# Editing a minibinder against an SseB-like protein

An N-terminal methionine marks one end of this site, opening a strand that a binder can pair with backbone to backbone. The target is a type III secretion system SseB-like protein from Pseudonocardiaceae, and the binder had 78 residues. Every verdict on binding here is a prediction, and the structures too were computed, not measured.

Target sequence: MVVLIDPEWSPAREGDAPPPEAVLGGWRASADGDRFEPSPRYRPTRPDSPTDPADAVLRLVVRGDADGDRLLAVLDDVYLGVAVDEAGAAVIAPSPDEVPSMLVVTAPAHRVRVAAPSWLEMVTLRDLAGVLPDDGVDVLVNPGAPYSMRVLASAIKEFVARPEGAAVDGADVK

Starting binder: SIRPVPYGPGVALIFEPEELLEALKEKFERIKEEGGEDEEEELEEIEFMLEAILRFGRLSRRLRREVEELLREVRRRR

Co-folded model of the target and the binder:
Amino acid sequence: MVVLIDPEWSPAREGDAPPPEAVLGGWRASADGDRFEPSPRYRPTRPDSPTDPADAVLRLVVRGDADGDRLLAVLDDVYLGVAVDEAGAAVIAPSPDEVPSMLVVTAPAHRVRVAAPSWLEMVTLRDLAGVLPDDGVDVLVNPGAPYSMRVLASAIKEFVARPEGAAVDGADVK
Amino acid sequence: SIRPVPYGPGVALIFEPEELLEALKEKFERIKEEGGEDEEEELEEIEFMLEAILRFGRLSRRLRREVEELLREVRRRR
Repeated sequence: MVVLIDPEWSPAREGDAPPPEAVLGGWRASADGDRFEPSPRYRPTRPDSPTDPADAVLRLVVRGDADGDRLLAVLDDVYLGVAVDEAGAAVIAPSPDEVPSMLVVTAPAHRVRVAAPSWLEMVTLRDLAGVLPDDGVDVLVNPGAPYSMRVLASAIKEFVARPEGAAVDGADVK
Repeated sequence: SIRPVPYGPGVALIFEPEELLEALKEKFERIKEEGGEDEEEELEEIEFMLEAILRFGRLSRRLRREVEELLREVRRRR
């Protein structure tokens, strides 16, 4: 099994297990590969540290240091949380630029900024591609966080439709 | 020896579920025999790691049952 640990944590003795607060999460097997499941118990040693691998890439994209394809790739490798109402339907809310969007978090720590009664966990990017309409609704990642981004439904659907193992470097993407 | 691997915002550690389970059993037996001021914190750490084995491990039916049994015993003592 593989577990992701806060880089500031060190074992007192070799072989000591990390405390719950030092664990960002771990990789869980699924039918189409292993995905990172974020831990709700993670407390970063540095409060400005990323909460999970997708948050780390999101921050790079917002700063202009990574592109949207890198964000889509990491989002496909993690489990996400989706805000839902009491009936279990996805909450749709306007993004800051006024586009109706599903509200998605990369880790439980980001839920505090979203007014929702409940959360659907263990959601994949491929699940989102399957439920998003062809137009009119996008995905707002980590709403209200300092690093937040609206991701186009068309970009999500196009990404997951690519054959597995297709090299981005070898593809002429428009 | 397995070295920690840098990965994104953290360090990836690889655990063998059966070896980790045996270490957690030994730790739990020590707690039951000795107790201590840190017992509740140590039990919480054991519980978390047992849950992690179930969540992230690839387990045989036998090993899953052993993990679940220890997890029940730890929860009873908490």

Initially, binder V11, L13 and F15 in the second strand hydrogen-bonded to the backbone of target I5, V3 and M1. Binder P9 lay in a largely nonpolar patch around target L4, L24 and P53. The binder's second helix supplied F48, F56 and salt bridges. Each step edited the working design, the best one so far.

## Step 1: L13->A + F56->L

The predicted effect of L13->A + F56->L on binding was a large reduction. Binder F56 had spanned target G25 through R28, plus E37, whereas leucine reached only G26. On the strand, alanine swapped the backbone bond with target V3 for one with I5, and the pose shifted. This step could not separate the edits, and both were dropped.

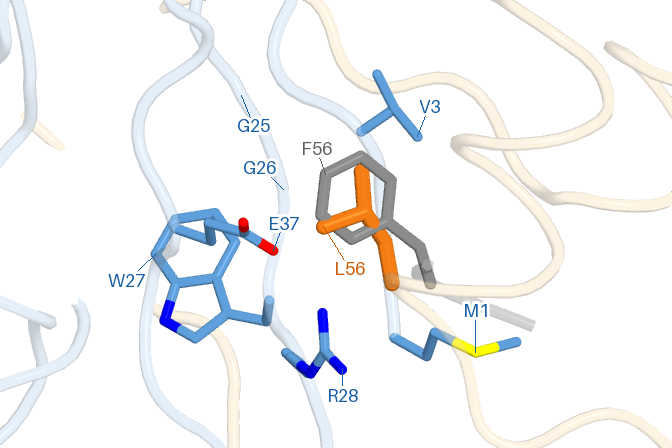
F56->L near target G25, G26, W27 and R28, with the old side chain gray, the new one orange and target residues blue. Here and below, any dashes link polar atoms that lie close in one sampled model; the text follows the consensus of the predictions, so the two can differ.

## Step 2: E44->D

Owing to E44->D, the modelled complex strengthened. Both acids formed a salt bridge from the second helix to target R41, so the contacts did not explain the gain. The shorter side chain may hold that bridge with less freedom to lose. D44 entered the working design.

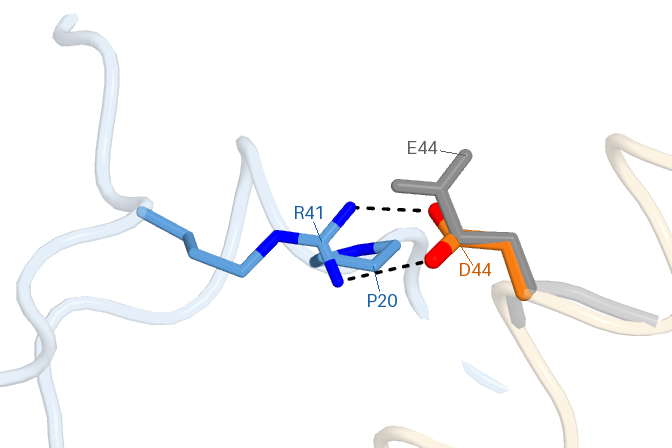
E44->D beside target P20 and R41.

## Step 3: F48->Q

In a word, the prediction for F48->Q was worse, and by a wide margin. The helix's phenylalanine had covered target P20, V23 and R41, while glutamine kept only P20. A flexible amide is probably a poor substitute for a ring against these carbon-rich side chains. F48 stayed.

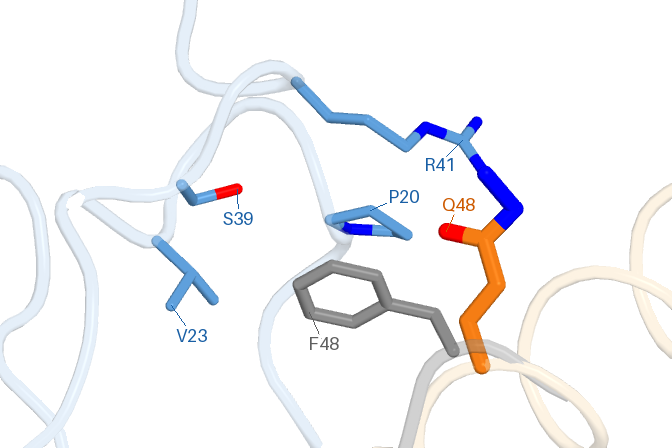
F48->Q among target P20, V23, S39 and R41.

## Step 4: A12->R + R55->M

The A12->R + R55->M mutant looked like a step backward in predicted binding. Arginine reached from the strand to target V2 and W27, which alanine had hardly or never met. Methionine on the helix leaned on target R28 but gave up the salt bridge to E37. Either edit could have been responsible, and neither was kept.

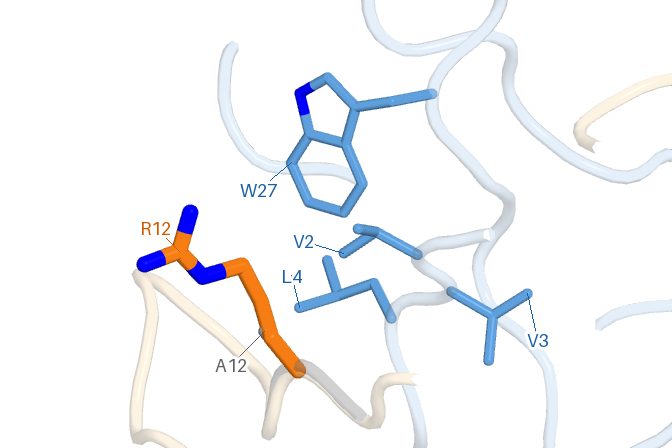
A12->R beside target V2, V3, L4 and W27.

## Step 5: D44->R + A52->P

Modelling D44->R + A52->P suggested far poorer binding. Arginine lost the bridge to target R41, a like charge, and found no stable partner. Proline, like the alanine before it, only grazed the target, but may have distorted the second helix. The pose moved, and the pair was discarded.

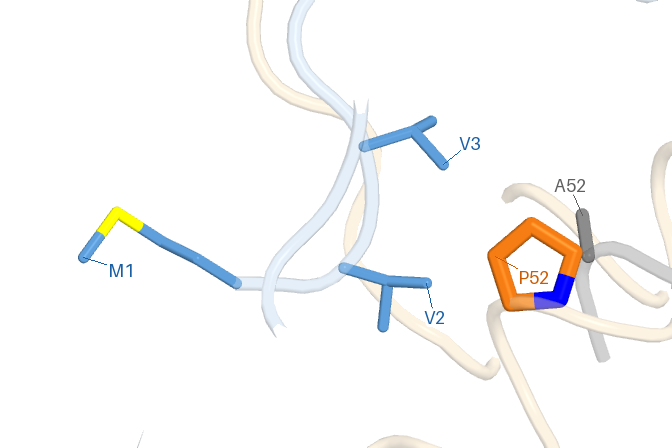
A52->P near target M1, V2 and V3.

## Step 6: P9->G + F48->Y

Carrying P9->G + F48->Y, the binder was predicted to be severely impaired. Glycine surrendered the loop proline's whole patch, from target L4 and L24 to A56. Tyrosine kept target P20 and R41 and hydrogen-bonded to S39, but lost V23. The binder settled differently, and neither edit, untested alone, went forward.

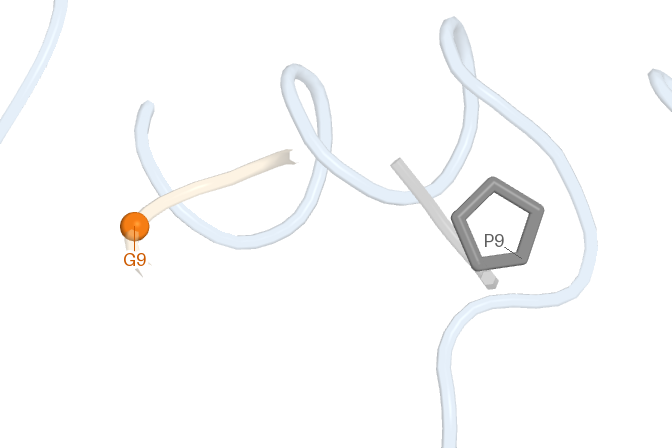
P9->G with the old binder laid onto the new pose, and no target residue near enough to draw.

## Step 7: P17->D

The effect of P17->D on computed binding was roughly neutral. Proline in the first helix had only brushed target M1, whereas aspartate hydrogen-bonded to its backbone. Binder A52 gained contact with that methionine and binder L20 lost it, so the changes may have cancelled. The working design kept P17.

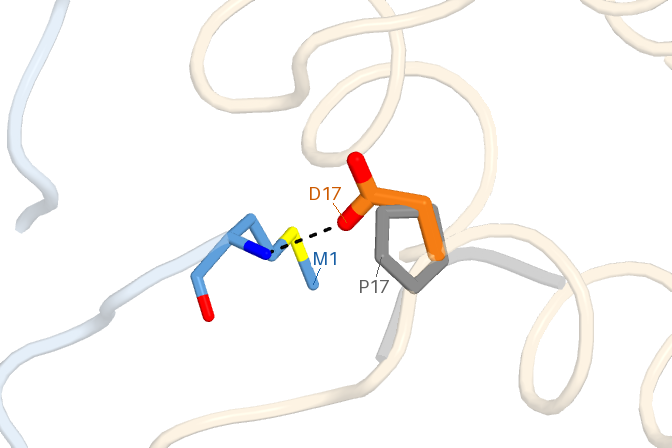
P17->D next to target M1.

## Step 8: G10->S + E45->D

With G10->S + E45->D, the predicted complex weakened sharply. Serine rested against target L4, which glycine had only skimmed, but the pose shifted and binder P9 lost target L4, L24 and D52. Either acid at helix position 45 stayed marginal to target P19 and P20. A small polar group may suit the patch around L4 poorly, though serine was not isolated. Both edits were dropped.

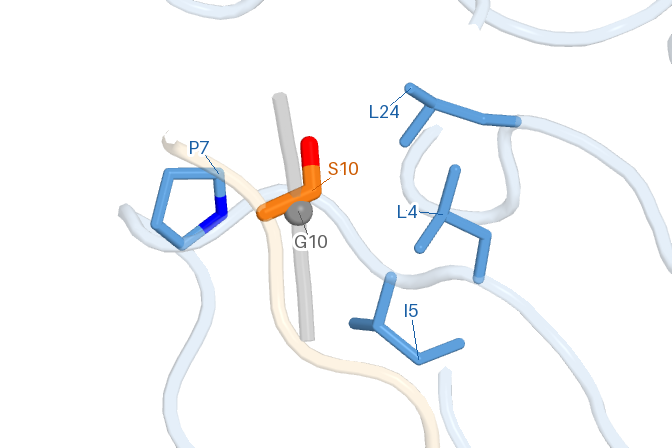
G10->S near target L4, I5, P7 and L24.

## Step 9: F56->L

Summed up briefly, F56->L was predicted to be much worse. Leucine touched target V3 and G26 in place of the ring's broad footprint, and the pose moved again. Glycines leave backbone exposed, so target G25 and G26 probably offer a flat bed for an aromatic ring. F56 stayed, and its loss alone could have accounted for step 1.

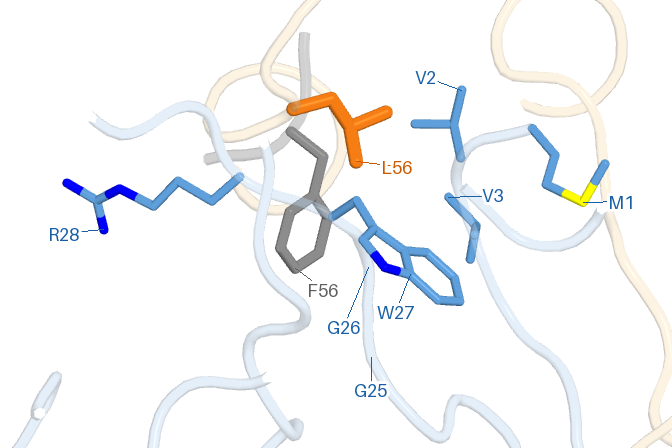
F56->L near target V3, G25, G26, W27 and R28.

## Step 10: G10->F

The G10->F mutant looked like an improvement in the model. Where glycine had offered almost nothing, the ring reached from the second strand to target L4, L24, P50, D52 and A56. Binder P9 relinquished the first three, suggesting that phenylalanine took over the patch and filled it better. F10 joined D44 in the working design.

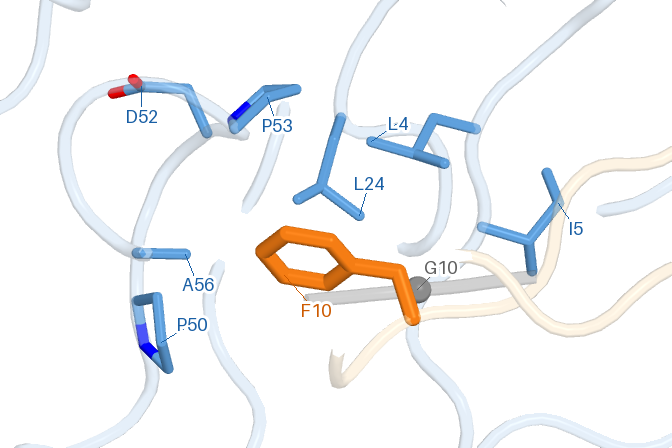
G10->F among target L4, L24, P50, D52 and A56.

## Step 11: I2->P + P17->D

The calculation for I2->P + P17->D suggested better binding. Proline in the binder's opening loop settled against target G15, which isoleucine had only grazed. Aspartate again bonded to the backbone of target M1 and now also lay against that residue. Its earlier neutral result hinted at a role for proline or the combination, but that test had lacked F10. Both edits were carried forward.

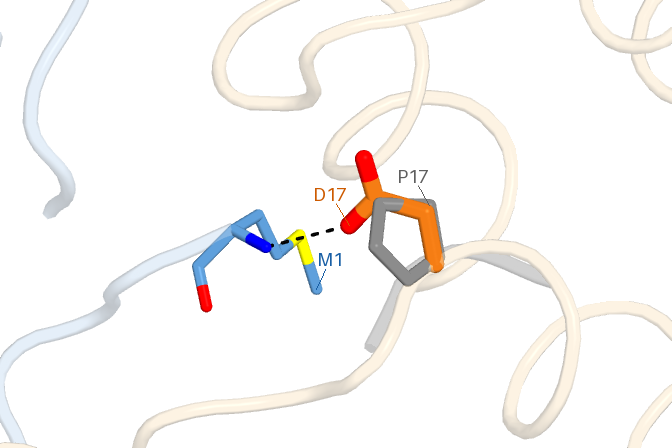
P17->D beside target M1.

## Step 12: F10->L

Carrying F10->L, the binder was expected to bind less well than the working design. Leucine retained target L4 and L24 but fell short of P50, D52 and A56. The patch seemed to reward reach as well as nonpolar character, and F10 remained.

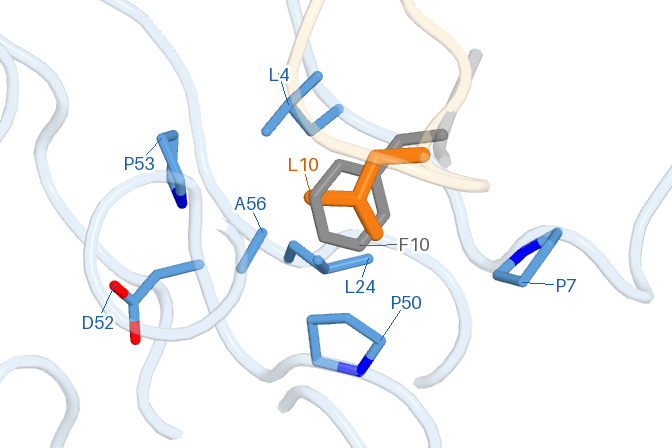
F10->L near target L4, L24, P50, D52 and A56.

## Step 13: L13->I + R55->H

The modelled effect of L13->I + R55->H on binding was a reduction. Isoleucine preserved the strand bond to target V3 and contact with I5, but lost P18. Histidine hydrogen-bonded to target R28 and E37 in place of the salt bridge. Both replacements of binder R55 had now lost that bridge and fared worse, though always alongside another edit. Neither edit was kept.

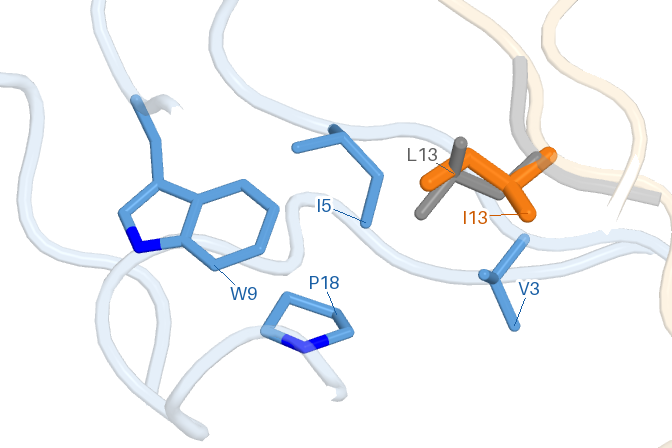
L13->I among target V3, I5, W9 and P18.

## Step 14: A12->F + F15->L

Owing to A12->F + F15->L, the computed complex weakened greatly. The new strand ring met target L4 and W27, while binder Y7 lost W27, possibly through crowding. Leucine kept its hold on target M1 but no longer reached V3. The cost could not be apportioned, and both edits were rejected.

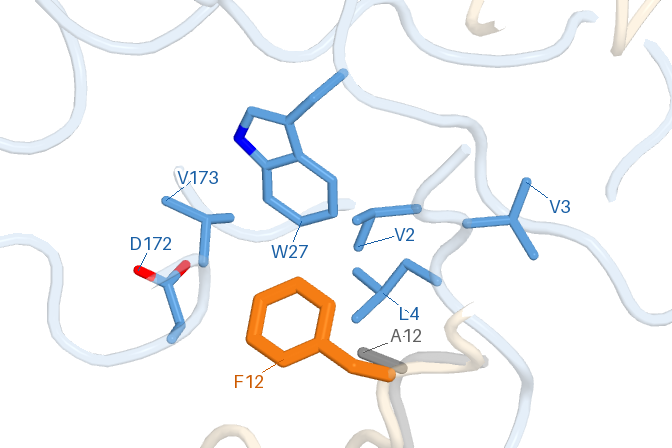
A12->F near target V2, V3, L4 and W27.

## Step 15: F48->L

In a word, the forecast for F48->L was worse. Like glutamine, leucine kept target P20 but lost V23 and R41, and binder D44's salt bridge also disappeared. The ring may help position target R41 for that bridge. F48 was retained.

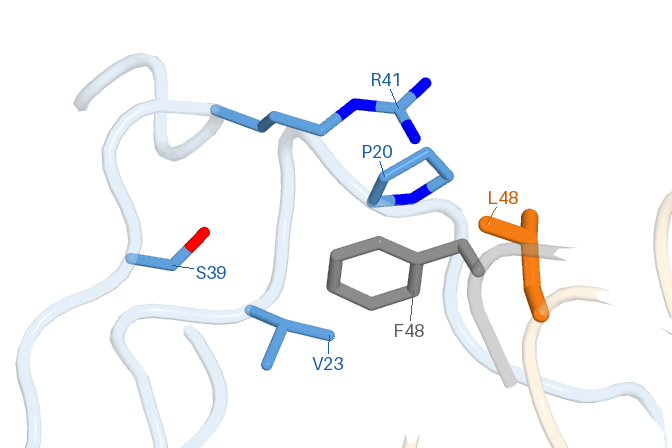
F48->L among target P20, V23, S39 and R41.

## What the target wants

The best design came from step 11 and carried I2->P + G10->F + P17->D + E44->D. Its predicted binding was far better than the start's, with a confidently modelled interface.

Final binder: SPRPVPYGPFVALIFEDEELLEALKEKFERIKEEGGEDEEEELDEIEFMLEAILRFGRLSRRLRREVEELLREVRRRR

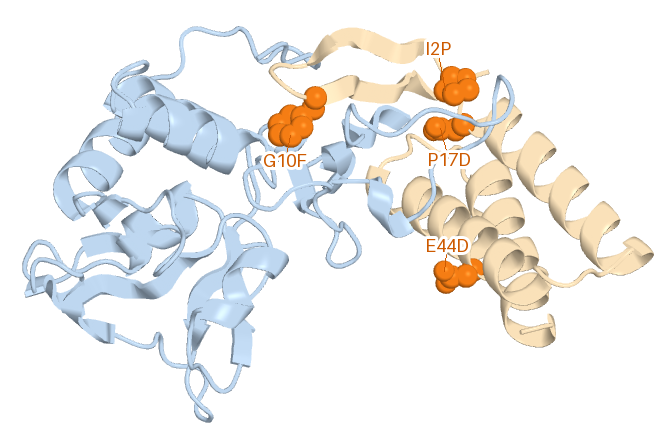
The final complex, with the target pale blue, the binder pale orange and side chains changed from the start as orange spheres.

The predictions favored strand pairing through binder positions 11, 13 and 15, flanked by three phenylalanines: F10 in the patch around target L4 and L24, F48 over target P20, V23 and R41, and F56 across target G25 through R28. Leucine was inferior at all three. They also favored aspartate over glutamate at binder 44, facing target R41, and P2 with D17 as a pair.

Paired edits gave less certain support for keeping binder P9, L13, F15 and R55, the last bridging to target E37. On the same evidence, the predictions argued against bulk at binder 12, serine at 10, a positive charge at 44 and proline at 52 within the helix.